# Reading a minibinder interface on a bacterial DUF4263 protein

The target is a bacterial DUF4263 domain-containing protein, or possibly one domain of it: MFRKIHENTELSSIISQCCSENNIEVCLSEGLENCSDDRLLILKPDNYYSSRNMQNPPPAIDCIILVKCSSNESYNIYLIELKDIKSPQGFNKANIVAKFKTVIDDFLSNRFKDIFLKESYCNFNCYFISNPYGFKDMTQSEYDKKIHDEGLKLDYFNSIKPFKFNGKVSFIQSRLPNPMISEC

The starting design is a helical minibinder of 68 residues: MDEREVERVIERIKAQVPEPYAERIQRAADAGDYEAILSIIMRIGQTSSGVSSETLEQMAELWDLLFD

A model of the two together, with the target as the first chain:
């Protein structure tokens, strides 16, 4: 997969060294930071759509992170939306769903299907990375419990249908900045 | 909606999730409250803590059975 991405002019132009926006990022484990470039790839699909001469480019998520699993010929794929919002009122569920659907249905499954659908995947994850409530010094488990116990607005992802990609399923997973991705 | 198939999928999900969620799902099923069941499975899927890929697929199947 990674060789085909590097050899494709449209995909190679959107390769990135990191997944970050403003002060929000996805961290890599030491094992991934120290591995060769043939185990990790980061793509910026929003840059793909914005760089084309389209009248109405569809919205897209910020990052695709691909991790080649060391024990088999499969991949973990992470779809990442980074949102530096200061309040839950900036949350737009329909816009977030549209961003993920664009990348799943058009980018991965249509435009570049000969690259992405020819591979085996272990895990498919959709991350929404934000801290709209401004909580500090909190674990992801503490955050999830607080959102639930207090009935906060973000707990109401109730009408977001889970996404499907290549026989795998993911719900949108809310993560505090800055989550870590590890080798598989 | 195929109630027999819905019940089978619910039983499979209950067997694969932590006990507080399994009991909550059972109470909602006994009350016929399918919206409560979907709310519970969405929370589990959004956290993904301790839930296998197979269990997530069964939760998506339940969604399709109830909202299709």
């Amino acid at each position: 997969m990674f060789r085909k991405i590097h050899e494709n002019t449209e995909l190679s132009s959107i390769i990135s060294q990191c997944c970050s926006e403003n002060n929000i990022e996805v961290c890599l484990s030491e094992g991934l930071e120290n591995c060769s470039d043939d185990r990790l790839l980061i793509l910026k699909p929003d840059n793909y759509y914005s760089s084309r001469n389209m009248q109405n480019p569809p919205p897209a998520i910020d990052c695709i992170i691909l991790v080649k699993c060391s024990s088999n010929e499969s991949y973990n794929i992470y779809l990442i939306e980074l949102k530096d919002i200061k309040s839950p009122q900036g949350f737009n569920k329909a816009n977030i769903v549209a961003k993920f659907k664009t990348v799943i249905d058009d980018f991965l499954s249509n435009r570049f299907k000969d690259i992405f659908l020819k591979e085996s995947y272990c895990n498919f994850n959709c991350y929404f990375i934000s801290n709209p409530y401004g909580f500090k010094d909190m674990t992801q488990s503490e955050y999830d419990k607080k959102i639930h116990d207090e009935g906060l607005k973000l707990d109401y992802f109730n009408s977001i249908k889970p996404f499907k990609f290549n026989g795998k399923v993911s719900f949108i997973q809310s993560r505090l900045p800055n989550p870590m991705i590890s080798e598989c | 909606m195929d109630e027999r198939e819905v019940e089978r999928v619910i039983e499979r999900i209950k067997a694969q999730v932590p006990e507080p969620y399994a009991e909550r799902i059972q109470r909602a099923a006994d009350a016929g409250d399918y919206e409560a069941i979907l709310s519970i499975i969405m929370r589990i899927g959004q956290t993904s803590s301790g839930v296998s890929s197979e269990t997530l697929e069964q939760m998506a199947e339940l969604w399709d059975l109830l909202f299709d």

The binder meets the target mainly through its helices 3 and 4. Helix 3 and the loop after it reach the target's Asp144, His148, Phe157, Asn158, Phe171 and Gln173. Helix 4 lies against the loop from Ser159 to Pro162, and against Lys164, Val169 and Phe171. Throughout, residues numbered up to 68 are the binder's, and higher numbers are the target's.

All the structures are computed, and every verdict on binding is a prediction drawn from a modeled interface, not a measurement. Each mutant is made from the best design so far, called the reference, and compared with it.

## 1. L56G

What happens when Leu56, in helix 4, loses its side chain through L56G? The mutant ranks lower, and the starting design remains the reference.

Leu56 rests against the target's Val169 and Phe171, whereas the glycine mutant cannot be placed reliably on the target. Glycine takes away a hydrophobic contact and also tends to loosen helices, so either effect could be responsible.

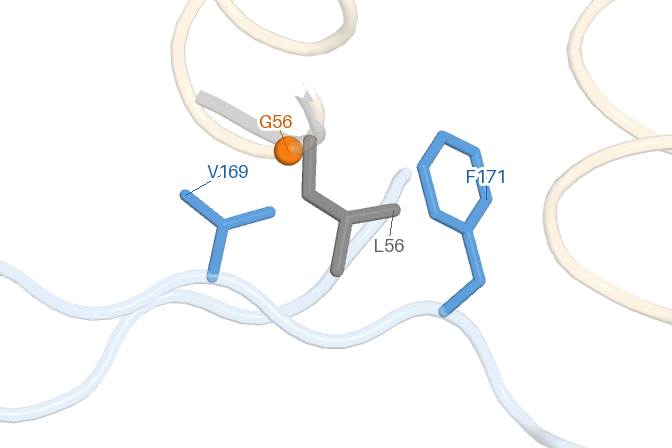
L56G is laid onto the earlier design's pose near Val169 and Phe171, with the old side chain in gray, the new residue in orange and the target's residues in blue. Each close-up shows one of several predicted models, with close polar atoms joined by dashes; the description keeps to bonds found in a majority of the models.

## 2. M42H and G45K

How does helix 3 respond to M42H together with G45K? The pair is predicted to be deleterious and is dropped.

Met42 touches the target's Asn158 and Phe171, while Gly45 just grazes Phe171 and Gln173. The mutant has no dependable binding geometry. A long, charged lysine may be hard to fit where glycine sat, but this comparison cannot separate the two changes.

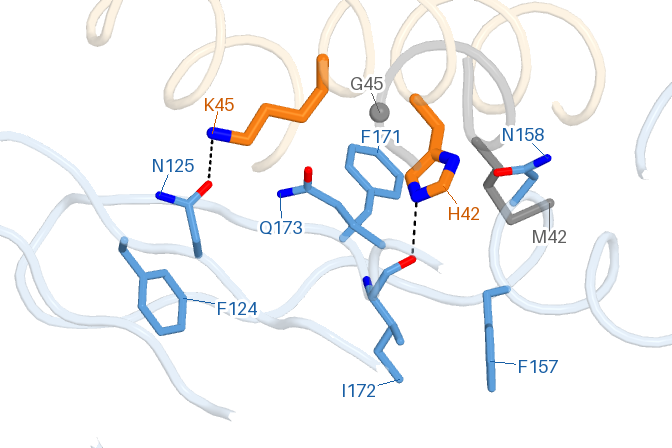
M42H and G45K are shown with target residues including Phe157, Asn158, Phe171 and Gln173.

## 3. R43Q and A60K

What comes of combining R43Q in helix 3 with A60K in helix 4? The result is predicted to be neutral, so the reference stands.

Arg43 lies against the target's His148 and hydrogen-bonds to it, whereas Gln43 bonds to the backbone of Ile147. Lys60 keeps alanine's contact with Val169 and extends to Pro162 and Lys164, but brings its positive charge close to Lys161. The binder's Asp64 also loses its salt bridge to Lys164. The gains and losses may roughly cancel.

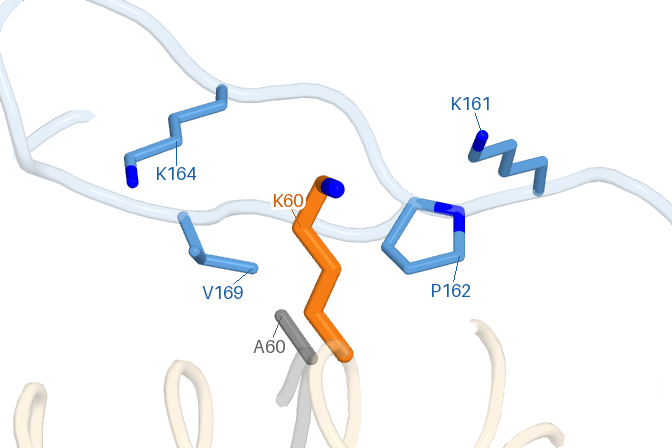
A60K is shown beside the target's Lys161, Pro162, Lys164 and Val169.

## 4. R24V and E57K

Where does a mutant carrying R24V and the charge reversal E57K rank? It comes out about level with the reference, and neither change is kept.

Arg24, in helix 2, only brushes the target's His148, and valine makes no lasting contact. Lys57 touches Val169 just as Glu57 does. Both side chains have a hydrocarbon stem, which may matter more to a valine neighbor than the charge at the tip.

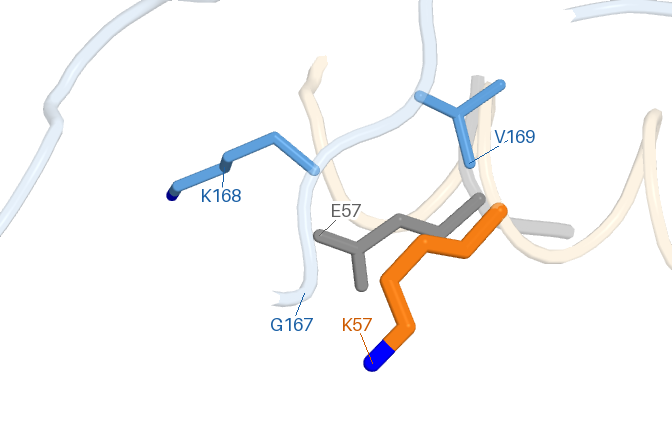
E57K is shown near the target's Gly167, Lys168 and Val169.

## 5. M59Y

What does M59Y do in helix 4? This mutant is predicted to bind more tightly and becomes the reference.

Met59 contacts the target's Phe171. Tyrosine keeps that contact, adds Pro162 and hydrogen-bonds to the backbone of Ile160. It plausibly suits this spot because its ring can cover nonpolar surface while its hydroxyl can reach a polar main chain.

Helix 3 adjusts too. Ile41 now meets Phe171, Met42 meets Phe157, and Gln46 exchanges its Phe157 contact for a backbone hydrogen bond with Tyr143.

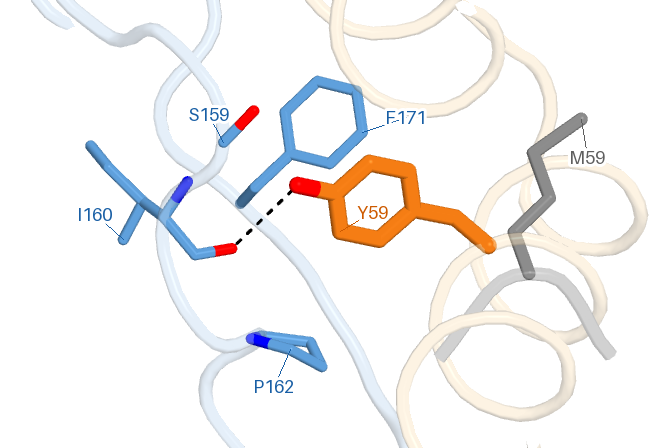
M59Y is shown with the target's Ser159, Ile160, Pro162 and Phe171.

## 6. L56F

How does an aromatic ring fare at position 56, through L56F? It gives a poorer predicted binder, and leucine stays.

In the reference, Leu56 touches the target's Val169, Ser170 and Phe171. Phenylalanine retains these and reaches Gln173, so the contacts alone do not explain the decline. With glycine also ranking lower, the position may call for leucine's intermediate size and shape.

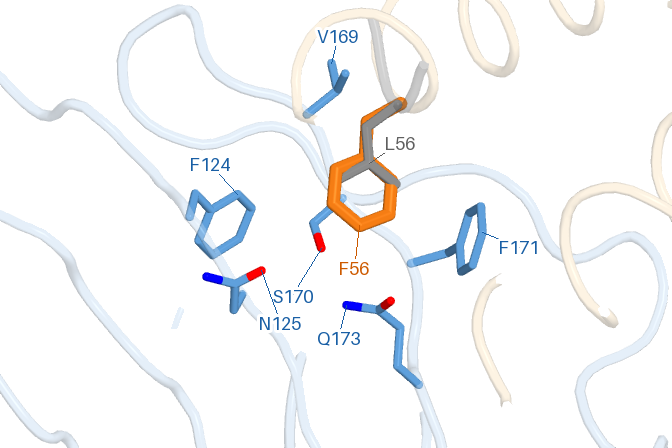
L56F is shown among target residues including Val169, Ser170, Phe171 and Gln173.

## 7. G45W

What follows when G45W puts the largest side chain in place of the smallest? The mutant ranks far lower and is discarded.

Gly45 skims the target's Phe171, Gln173, Ser174 and Arg175. With tryptophan, no trustworthy arrangement of the complex emerges. Helix 3 probably runs too close to the target strand to admit a bulky group, which would also fit the earlier mutant containing G45K.

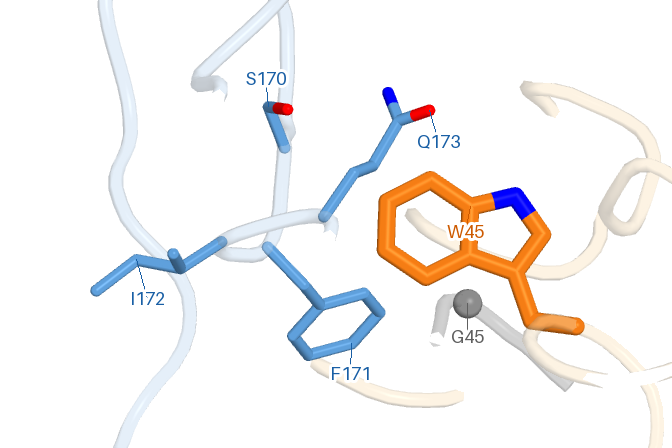
G45W is shown beside the target's Ser170, Phe171, Ile172 and Gln173.

## 8. V51H

And what of V51H, in the loop between helices 3 and 4? It is predicted to be strongly deleterious, so valine remains.

Val51 sits against the target's Phe171 and makes a backbone hydrogen bond with Gln173. The histidine mutant's position on the target is uncertain. A larger, more polar ring may disturb both the hydrophobic fit and the loop shape supporting that bond.

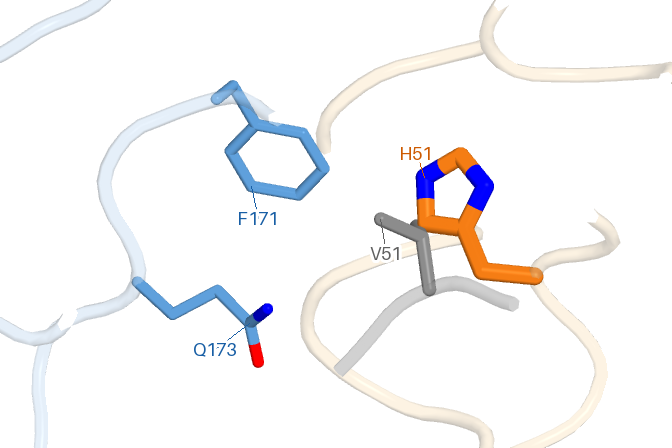
V51H is shown with the target's Phe171 and Gln173.

## 9. G45H and W63Y

How do G45H and W63Y perform together? The mutant is predicted to bind much more weakly, and the reference is unchanged.

Gly45 lies close to the target strand around Phe171, and Trp63 covers Ser159, Ile160, Lys161 and Pro162. The mutant yields no reliable complex. Crowding at position 45 would agree with G45W, but the smaller ring at position 63 could also contribute.

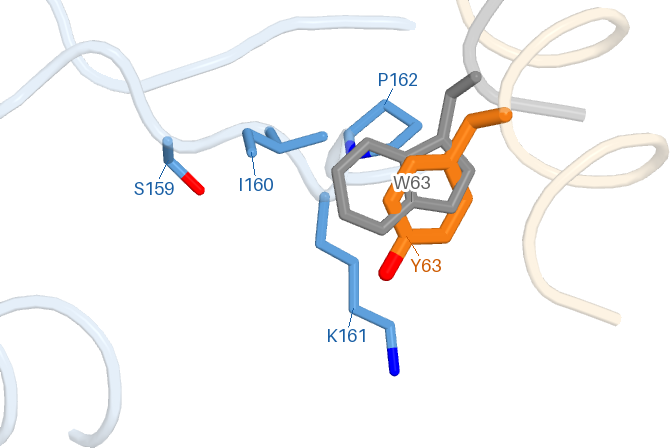
W63Y is shown against the target's Ser159, Ile160, Lys161 and Pro162.

## 10. Y59F and W63F

What is the effect of placing two phenylalanines in helix 4, with Y59F and W63F? The mutant ranks lower and is set aside.

Lacking a hydroxyl, Phe59 loses the bond to the target's Ile160 backbone. It also leaves Pro162, keeping only Phe171. Phe63 retains Lys161 and Pro162 and gains Phe171, but gives up Ser159 and Ile160. The helix 3 contacts that arrived with M59Y disappear as well. Poorer coverage of the target loop is a likely cause, though the share of each change is unknown.

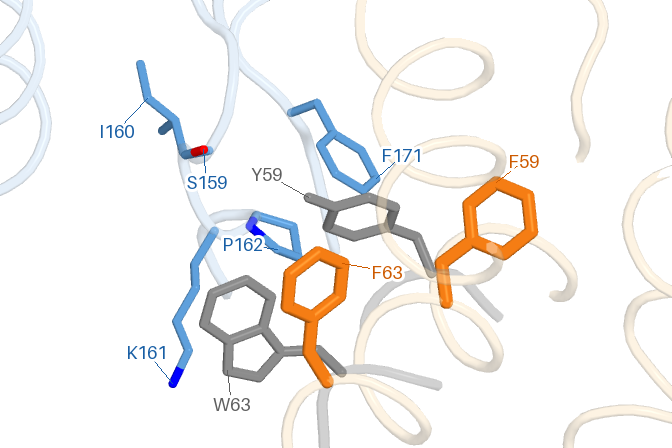
Y59F and W63F are shown with the target's Ser159 to Pro162 and Phe171.

## 11. D64Q and F67Y

How do D64Q and F67Y play out near the binder's C-terminus? Together they give a better predicted binder, and both join M59Y in the new reference.

Asp64 forms a salt bridge with the target's Lys164, while Gln64 has no persistent partner. Phe67 has none either, but Tyr67 rests on Ser159 and hydrogen-bonds to it. That new contact may outweigh the salt bridge, since ion pairs exposed to water often contribute little. Neither change is tested alone, so the credit belongs to the pair.

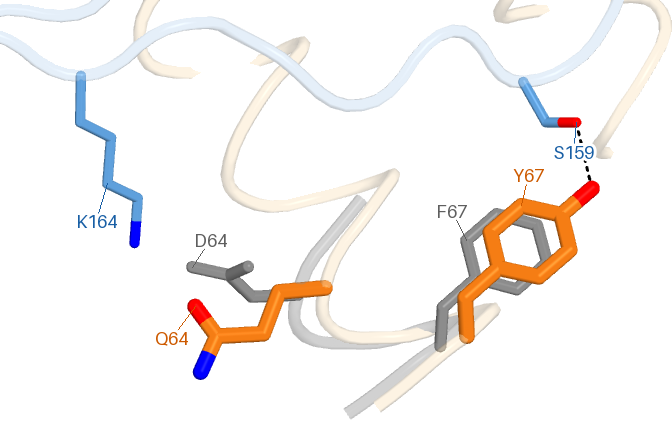
D64Q and F67Y are shown with the target's Ser159 and Lys164.

## 12. G50E

What happens when G50E adds a charged side chain to the loop after helix 3? The mutant ranks far lower, and glycine is retained.

Gly50 makes only glancing contact with the target's Gln173 and Arg175. In the mutant the binder shifts, with Glu50 touching Tyr78 and hydrogen-bonding to both Tyr78 and Asn123. The binder's Ser39 and Met42 gain contacts with Asp155, but Tyr21 loses its hydrogen bond and contact with His148, and Met42 leaves Ile160. The new bonds seem to come at the price of a poorer overall fit.

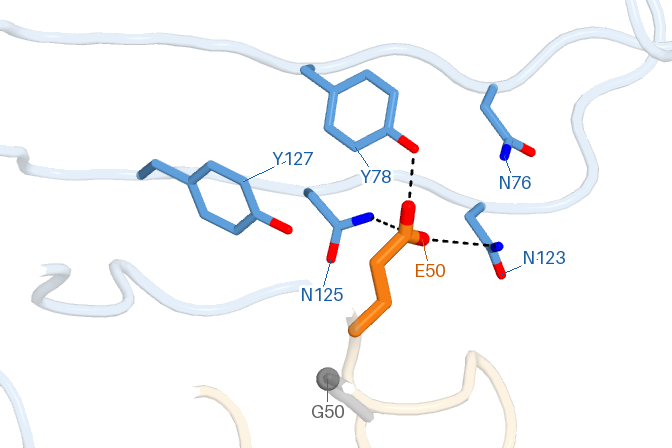
G50E is shown with the old binder laid onto the new pose, near the target's Asn76, Tyr78, Asn123, Asn125 and Tyr127.

## 13. L38D

How much does L38D matter, at a helix 3 position that only brushes the target? Predicted binding is much weaker, so the change is rejected.

Leu38 is marginally in contact with the target's Ser159, and the aspartate mutant has no well-defined placement. Losing so light a contact hardly explains the result. Leucine may support the binder's own fold, or a charge may be costly to bury here.

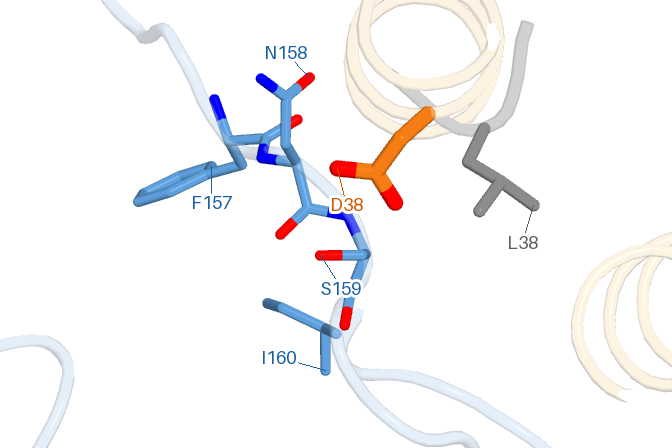
L38D is laid onto the earlier design's pose beside the target's Phe157, Asn158, Ser159 and Ile160.

## 14. M42H and Q46A

What does M42H do when its partner is Q46A? The mutant ranks far higher and takes over as the reference.

Met42 touches the target's Ile160 and Phe171. His42 keeps Phe171 and trades Ile160 for Asp155, Phe157 and Asn158, a mixed polar and aromatic patch that plausibly suits its ring. Gln46 hydrogen-bonds to Ser174 and to the backbones of Ile172 and Ser174, whereas Ala46 nestles against Ile147 and Leu154.

Elsewhere, the binder's Ser39 touches and bonds to Asp155, and Arg43 bonds to the Ile147 backbone. The hydrogen bonds from Val51 to Gln173 and from Tyr59 to Ile160 are lost. A small, nonpolar alanine may let helix 3 settle more snugly, but neither change is isolated. The result does suggest that G45K was the trouble in the earlier M42H mutant, although the background differs.

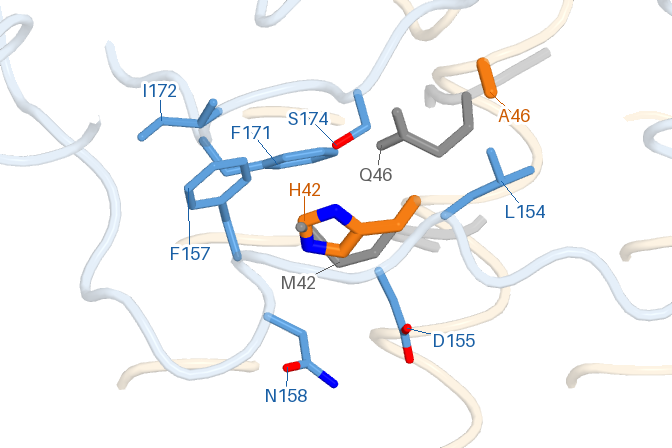
M42H and Q46A are shown among target residues including Leu154, Asp155, Phe157, Asn158, Phe171 and Ser174.

## 15. Y21F and W63F

How does this reference take Y21F combined with W63F? The pair is predicted to be highly deleterious and is not carried forward.

Tyr21, in helix 2, now only grazes the target's Ile147 and His148. Trp63 spans Ser159 to Pro162 and hydrogen-bonds to the backbones of Asn158 and Ile160. The mutant cannot be positioned with confidence. Phenylalanine lacks both tryptophan's breadth and its ring NH, making position 63 the likelier cause, though this mutant alone cannot establish that.

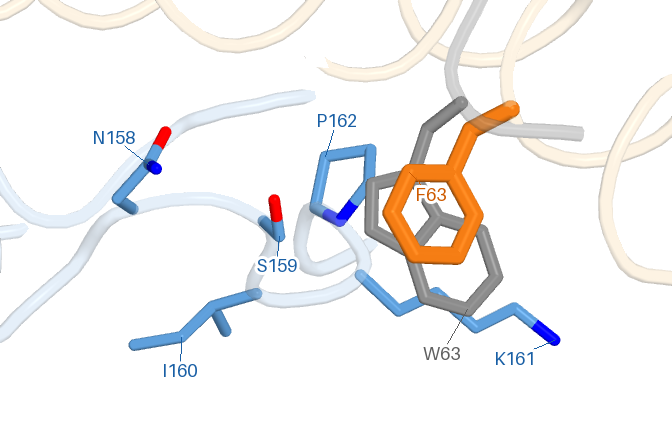
W63F is shown against the target's Asn158, Ser159, Ile160, Lys161 and Pro162.

## 16. Y21F

What does Y21F do by itself? It ranks about the same as the reference, which therefore keeps its tyrosine.

Phe21 leans on the target's His148, which Tyr21 only skims along with Ile147. The hydroxyl appears dispensable here, pointing to W63F as the main source of the previous mutant's large decline.

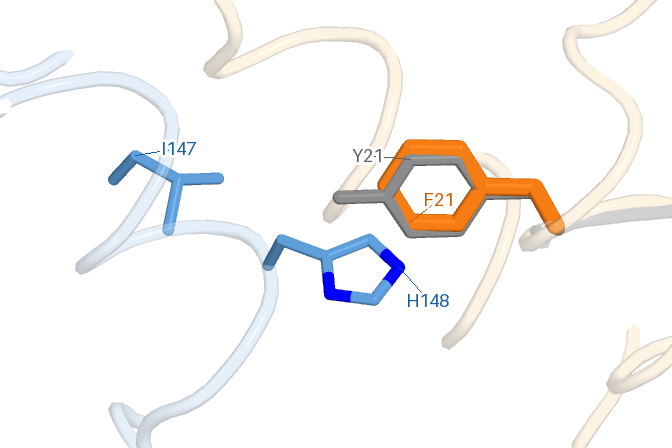
Y21F is shown beside the target's Ile147 and His148.

## The resulting design

The best design is mutant 14, which carries M42H, Q46A, M59Y, D64Q and F67Y. It ranks far higher than the start, and its interface is predicted with confidence.

Its sequence is: MDEREVERVIERIKAQVPEPYAERIQRAADAGDYEAILSIIHRIGATSSGVSSETLEQYAELWQLLYD

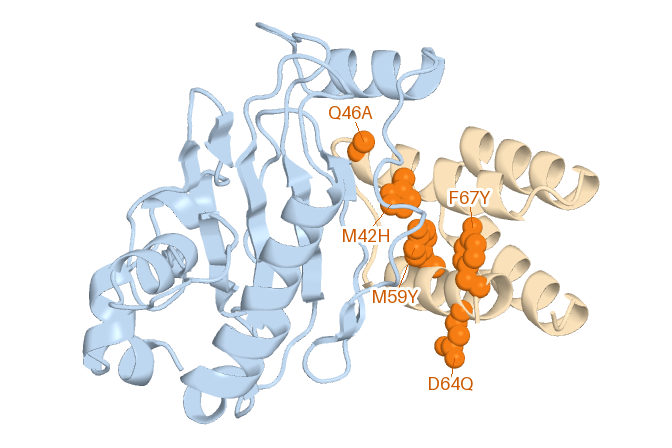
The whole final complex is shown with the target in pale blue, the binder in pale orange and the side chains that differ from the start as orange spheres.

## What this target wants from a binder

The predictions favor a close-fitting, largely hydrophobic surround for the target's Phe171, supplied by the binder's Ile41, His42, Val51, Leu56 and Tyr59. Leucine at 56 outranks both glycine and phenylalanine, and valine at 51 far outranks histidine.

Along the target's Asn158 to Pro162 loop, they favor broad aromatic side chains. Trp63 provides both coverage and hydrogen bonds to the backbone, and every mutant replacing it ranks lower, although each carries a second change. Tyr59 bridges Pro162 and Phe171. Gln64 with Tyr67 is favored as a pair, though neither is a steady contact in the final model.

In helix 3, the favored combination is histidine at 42, facing Asp155, Phe157 and Asn158, and a small alanine at 46, against Ile147 and Leu154. Around them, the binder's Arg24, Ser39, Arg43 and Ser48 supply hydrogen bonds, as do the backbones of Gly45 and Thr47. Positions 21, 24 and 57 appear tolerant in the backgrounds tested.

The predictions argue against bulk at Gly45, glutamate at Gly50 and aspartate at Leu38. All three positions have only slight contact with the target when tested, so a light contact is no assurance that a position is free to change.